# Editing a minibinder against a subtilisin inhibitor domain

A loop methionine sits at the heart of this site on a subtilisin inhibitor domain-containing protein from Nocardiopsaceae, facing a 72-residue minibinder. Every structure and effect described here is computed, and none is measured.

Target: MRRTRSLLRPVLVAASAGLLLVAPGAHPVRAPASALHLSVAERGEEELTEATLTCAPAGGSHPRAAAACETLRQVHGRFGDLPTTGDPCTMEYRPTVGEVTGHWLGEPVRFRHTYENPCLAARESGGVLALAPRPDGPT

Starting binder: QPYQALVDKDGNIFVNEDYLRRHPEYRDSVERALAAHRARHGVGAYYVRRDGGWYLYDPDTDELRPADRPAQ

The binder's first strand pairs with the target loop, making backbone hydrogen bonds from A5 to that methionine, M91, and from V7 to C89. Its second helix, from S29 to H41, lies across M91, Y93 and E116 and reaches H113 and E124. Residues numbered above 72 always belong to the target, and the rest to the binder. Each trial is compared with the parent, the best design so far, beginning with the starting binder.

## Trial 1: K9E/A33D

K9E/A33D sends computed binding sharply down, leaving no reliable pose. In the parent, loop residue K9 rests against G86, and helix residue A33 nestles among M91, E92, Y93 and E116. An aspartate crowded between acidic groups is a plausible culprit, though the charge reversal at 9 may contribute.

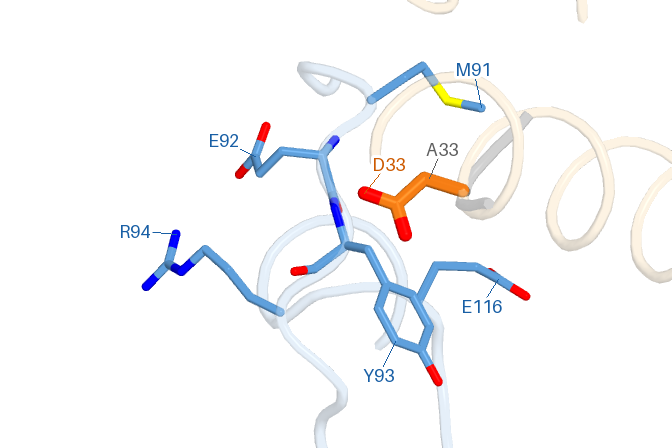
A33D laid onto the parent's pose near M91, E92, Y93 and E116, with the old side chain gray, the new one orange and target residues blue. Here and below, any dashes link polar atoms that lie close in one sampled model; some don't hold up in repeat predictions, and the text doesn't count them.

## Trial 2: V7Y/K9R

V7Y/K9R is predicted to destabilize the complex severely, and its placement becomes uncertain. V7 lies against C89, M91 and R123, where tyrosine may be too bulky. Arginine keeps the charge at 9, making it the milder change chemically.

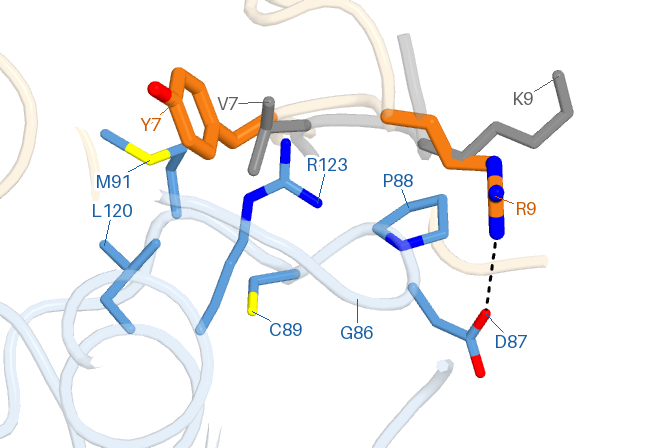
V7Y and K9R near G86, C89, M91 and R123.

## Trial 3: L6F/L34Q

With L6F/L34Q, computed binding falls steeply and no dependable pose emerges. Strand residue L6 only grazes C89, T90 and M91, and helix residue L34 brushes M91. Such light contacts don't explain the loss; the leucines might help support the binder's own fold.

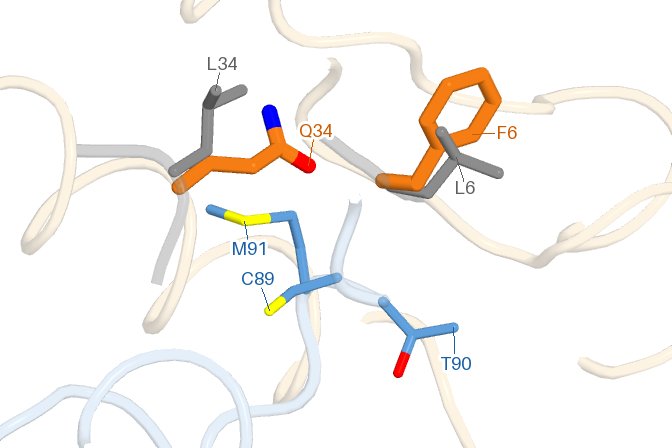
L6F and L34Q beside C89, T90 and M91.

## Trial 4: A5Y/R32I

A large predicted destabilization follows A5Y/R32I, with no convincing docking. A5 sits against M91 just where the backbones pair, so a ring could hold the chains apart. On the helix, isoleucine also replaces the long arginine side chain that lies on Y93.

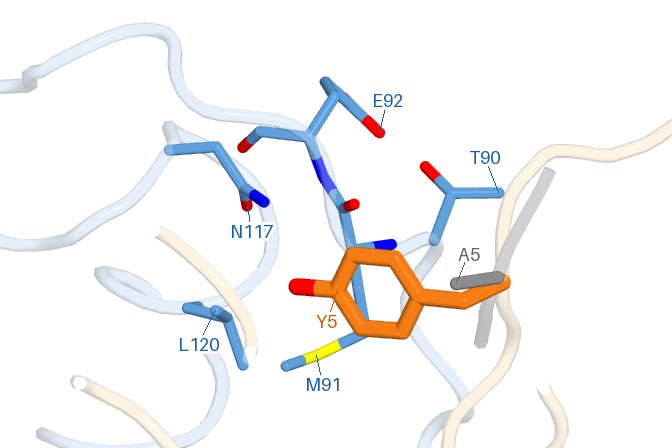
A5Y laid onto the parent's pose near T90, M91 and E92.

## Trial 5: A5I/R32S

A5I/R32S also drives computed binding far down, and the pose is unresolved. Isoleucine is smaller than tyrosine but branches close to the paired backbone, while serine has little surface to offer Y93. Crowding at 5, lost cover at 32, or both could be responsible.

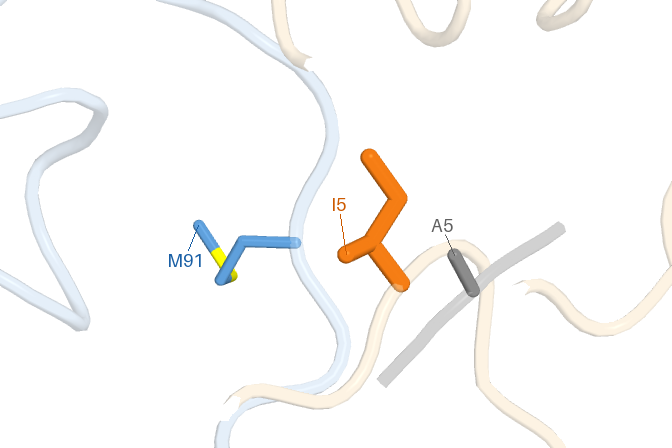
A5I next to M91.

## Trial 6: V7F/G44R

V7F/G44R is predicted to destabilize the complex greatly, though a pose survives. F7 keeps the backbone bond to C89 and contacts T84, M91, L120 and R123, while loop position 44 makes no lasting target contact before or after. Q4 gains T90 and H37 gains a backbone hydrogen bond to E116, but A33 leaves E116, H37 loses its bond to E124, and H41 no longer leans on E124. The ring may gain its reach by unseating the helix.

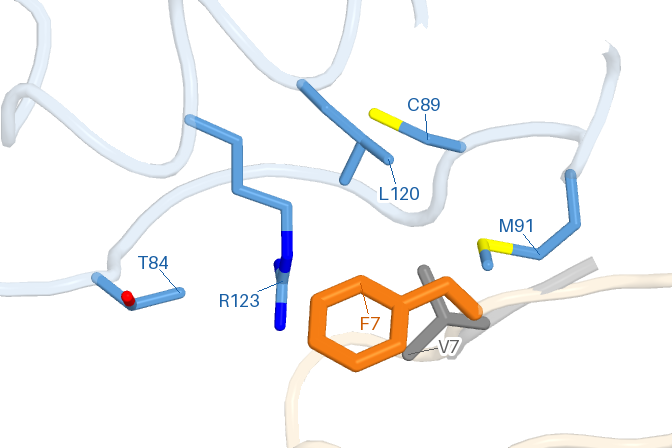
V7F among T84, C89, M91, L120 and R123.

## Trial 7: Q4E/R32V

Computed binding drops heavily with Q4E/R32V, and the binder has no clear placement. Loop residue Q4 skims E92, so glutamate brings like charges together. Valine, like isoleucine and serine, probably cannot cover Y93 as arginine does, though position 32 has never changed alone.

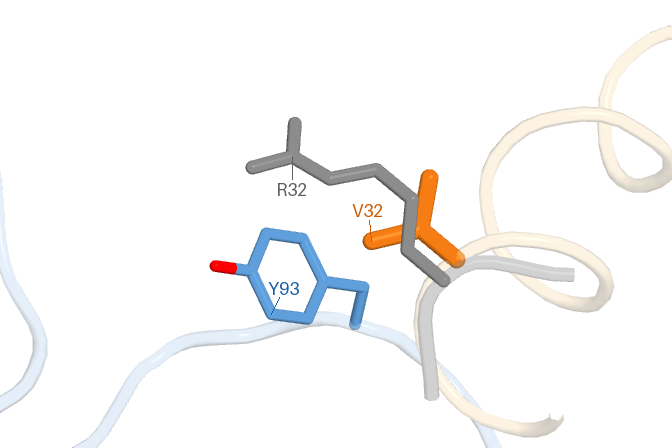
R32V beside Y93.

## Trial 8: V30F/A45R

V30F/A45R is predicted to be strongly destabilizing, with no trustworthy pose. Helix residue V30 only just reaches M91, and loop residue A45 has no persistent target contact. The interface offers little explanation, although a ring at 30 could disturb how the helix sits.

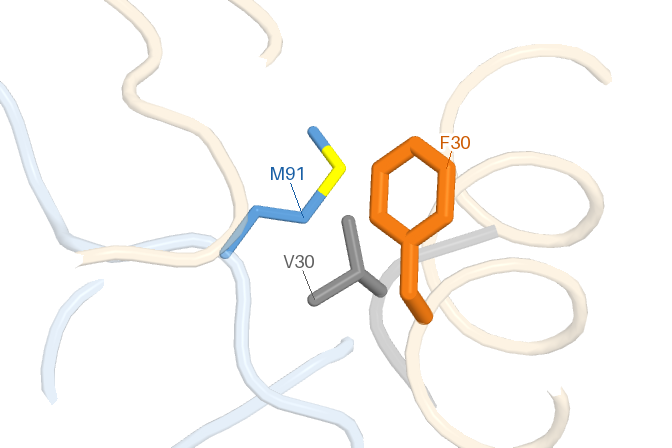
V30F near M91.

## Trial 9: Q4R/V30K

Q4R/V30K lowers computed binding drastically and leaves the docking in doubt. Arginine at 4 might complement E92, but lysine at 30 puts a charge near the hydrophobic M91. Both charges at 4 have now accompanied losses, so simple charge matching is not enough to explain these pairs.

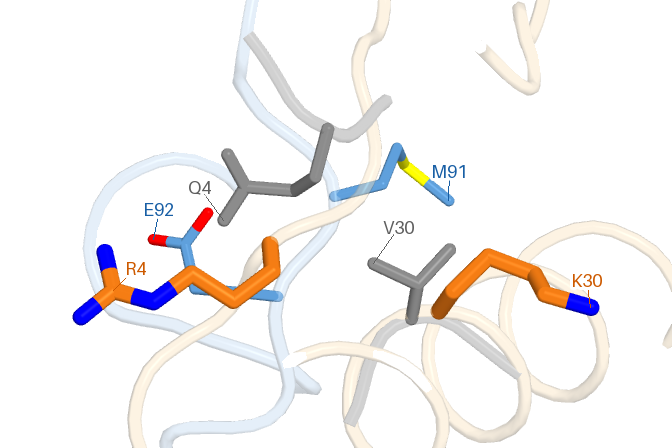
Q4R and V30K laid onto the parent's pose near M91 and E92.

## Trial 10: L6M/R40Y

With L6M/R40Y, computed binding goes up. M6 stays peripheral, adding a light touch on P88 to those on C89, T90 and M91. Near the end of the helix, R40 had a hydrogen bond to H113 and a salt bridge to E124; Y40 gives up both and rests against H113. H37 gains a backbone hydrogen bond to E116, while H41 loses its close packing with E124.

Ring contact with the histidine may be worth more than polar links that compete with water, but methionine could share the credit. Both edits carry forward into the new parent.

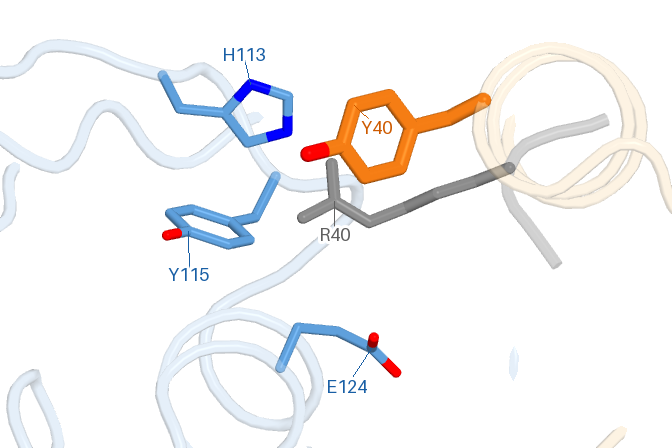
R40Y with H113, Y115 and E124.

## Trial 11: A5L/D8E

A5L/D8E is predicted to destabilize the new parent's complex badly, leaving no credible pose. Leucine again adds bulk at 5, against M91. Strand residue D8 bonds to R123 through its backbone, which glutamate could in principle preserve, so position 5 is the likelier cause.

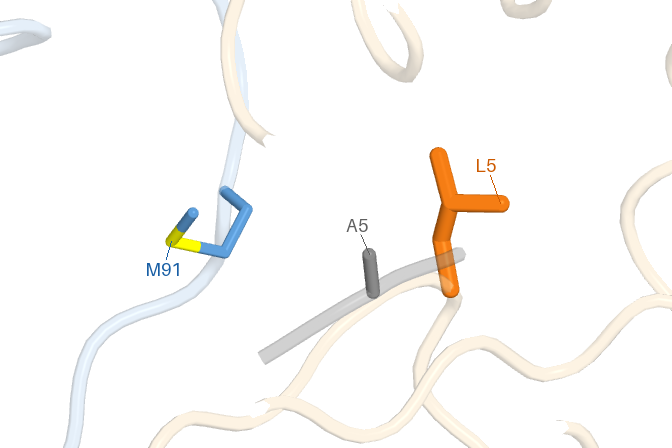
A5L laid onto the parent's pose beside M91.

## Trial 12: V7L/A33W

Computed binding plunges with V7L/A33W, and the pose cannot be trusted. Tryptophan probably overfills the space A33 occupies between M91, E92, Y93 and E116. Leucine keeps position 7 hydrophobic but gives up the beta branching that favors a strand.

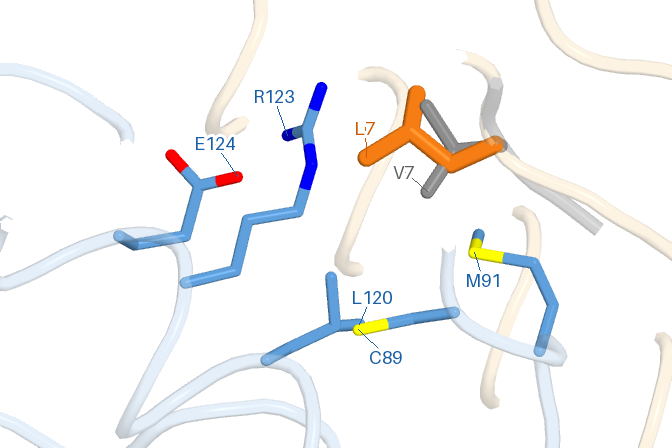
V7L laid onto the parent's pose near C89, M91, L120 and R123.

## Trial 13: V7F/A33S

V7F/A33S brings a large drop in computed binding, although the binder still docks. F7 again reaches T84 and L120, and S33 hydrogen bonds to the M91 backbone but loses E92. Elsewhere, the K9 backbone bonds to R123, H37 bonds to E116 and I13 meets M91, while A5 loses its packing against M91. The added contacts may reflect a shifted, poorer fit, with F7 common to both trials that dock yet lose ground.

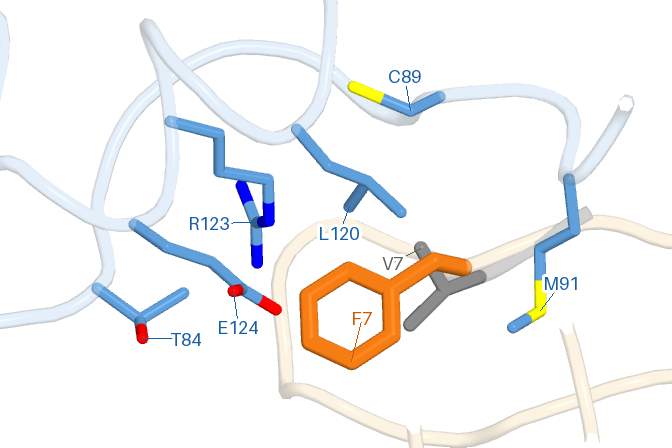
V7F among T84, C89, M91, L120 and R123.

## Trial 14: M6V/V30I

M6V/V30I is predicted to destabilize the complex markedly, with no settled pose. M6 only skims the target from P88 to M91, and V30 hardly meets M91. Both edits are chemically modest, and these contacts don't account for so large an effect.

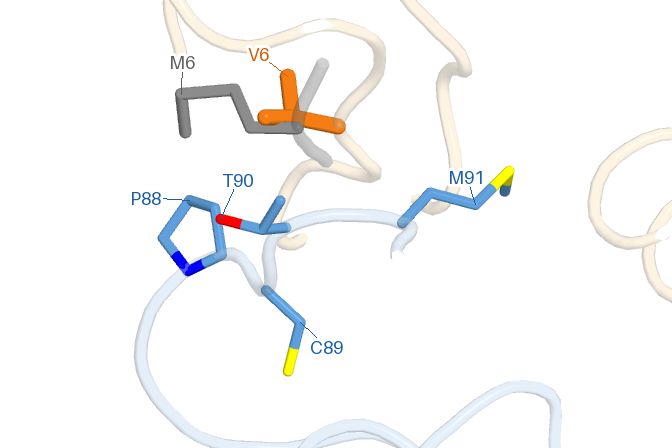
M6V alongside P88, C89, T90 and M91.

## Trial 15: S29A/A36D

For S29A/A36D, computed binding goes far down and the docking is uncertain. Alanine removes the hydroxyl with which S29 bonds to the Y93 backbone. Further along the helix, A36 lies against E116, which would likely repel an aspartate. Either could be enough.

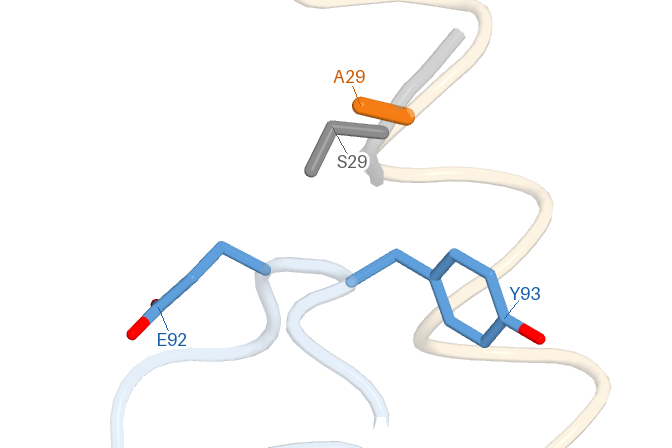
S29A laid onto the parent's pose near E92 and Y93.

## Trial 16: S29M/A36R

S29M/A36R likewise gives a major predicted destabilization and no reliable pose. Arginine could complement E116, yet the pair fares poorly. Methionine also lacks the hydroxyl for Y93, and position 36 may have room only for a small side chain, whatever its charge.

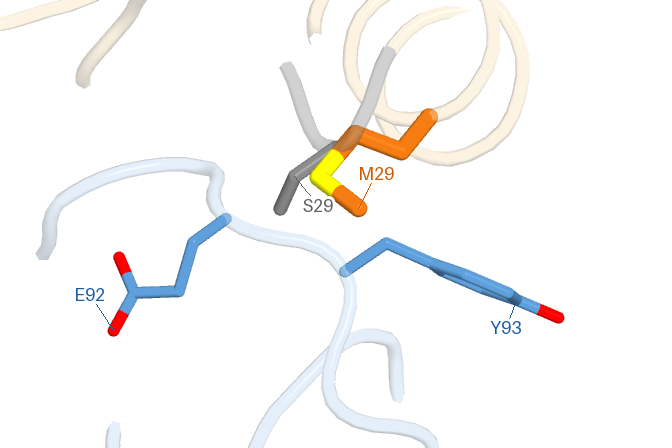
S29M near E92 and Y93.

## Trial 17: A5G/V7I

A5G/V7I is predicted to stabilize the complex. G5 gives up side-chain contact with M91 but keeps the backbone bond. I7 preserves valine's bond to C89 and its contacts with C89, M91 and R123, and S29 adds a backbone-to-backbone bond with Y93.

Glycine may let the binder settle closer, while isoleucine adds a little hydrophobic surface and stays beta-branched. Their contributions can't be separated, and both pass into the new parent.

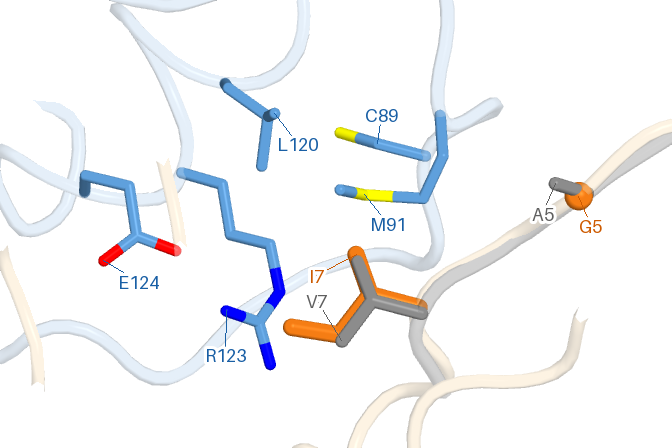
V7I and A5G with C89, M91, L120, R123 and E124.

## Trial 18: I7L/A33S

I7L/A33S cuts computed binding deeply, and no firm pose remains. Leucine is the same size as isoleucine, so shape may matter in the space beside C89, M91 and R123. Serine also adds a polar group to the snug site at 33. Each residue has appeared in an earlier loss, and neither is isolated here.

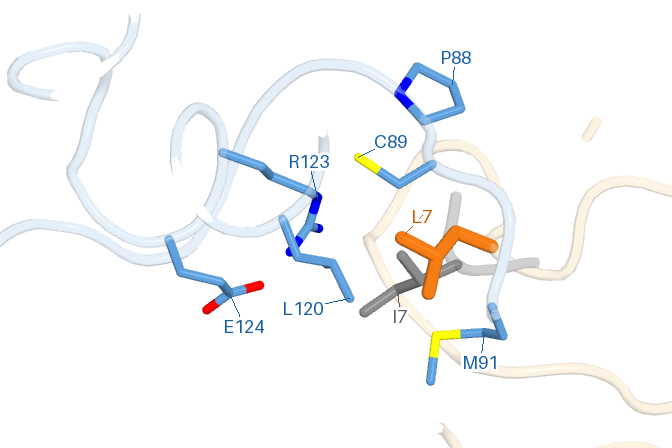
I7L laid onto the parent's pose near C89, M91, L120 and R123.

## Trial 19: G5F/S29A

G5F/S29A is predicted to destabilize the complex profoundly, leaving its arrangement unclear. Phenylalanine puts bulk where G5 pairs with M91, and alanine removes the side-chain bond from S29 to Y93. The result agrees with every earlier enlargement at 5 and every replacement of S29.

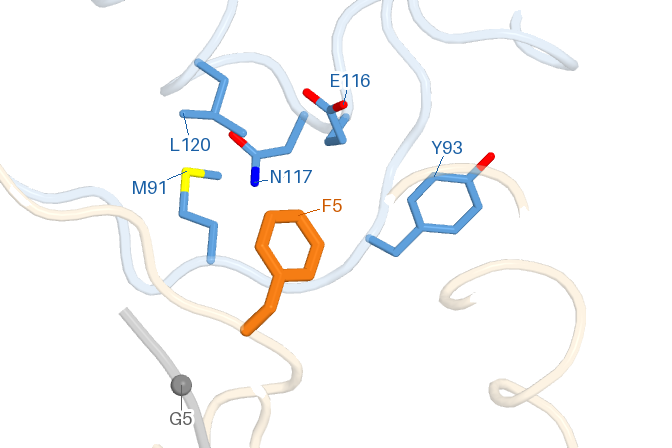
G5F near M91, Y93, E116, N117 and L120.

## The final design

The best design comes from trial 17 and carries A5G/L6M/V7I/R40Y. Its computed binding is far above that of the start, and its interface is predicted with confidence.

Final binder: QPYQGMIDKDGNIFVNEDYLRRHPEYRDSVERALAAHRAYHGVGAYYVRRDGGWYLYDPDTDELRPADRPAQ

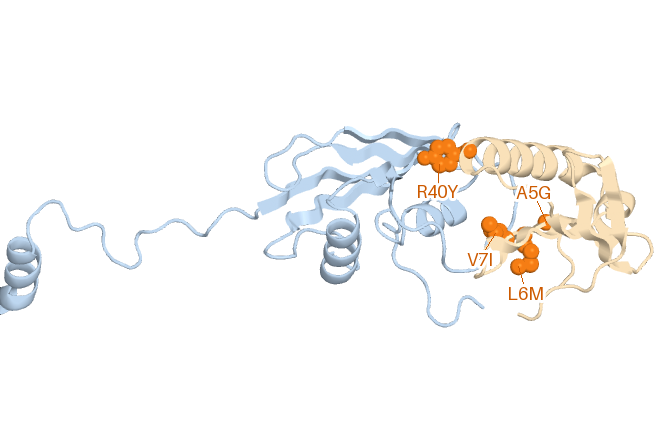
The whole final complex, with the target pale blue, the binder pale orange and the side chains that differ from the start as orange spheres.

## What this target wants

The predictions favor a strand paired closely with the target's C89 and M91. That calls for a tiny residue at binder position 5 and a beta-branched hydrophobe at 7, with glycine and isoleucine the best pairing seen. The backbone of D8 holds R123, and methionine is accommodated at 6.

Along the binder's helix, they favor serine at 29 for the Y93 backbone, arginine at 32 over the Y93 ring, and alanines at 33 and 36 where the helix runs close to the target. H37 meets M91 and E116, and H41 meets E124, though neither histidine is tested by an edit. At 40, a tyrosine against H113 can replace the salt bridge.

The predictions argue against bulk at 5, leucine or aromatics at 7, larger or charged residues at 33 and 36, and loss of the hydroxyl at 29. Even the lightly engaged V30 seems best left alone. Because all edits come in pairs, these preferences for individual positions remain inferences.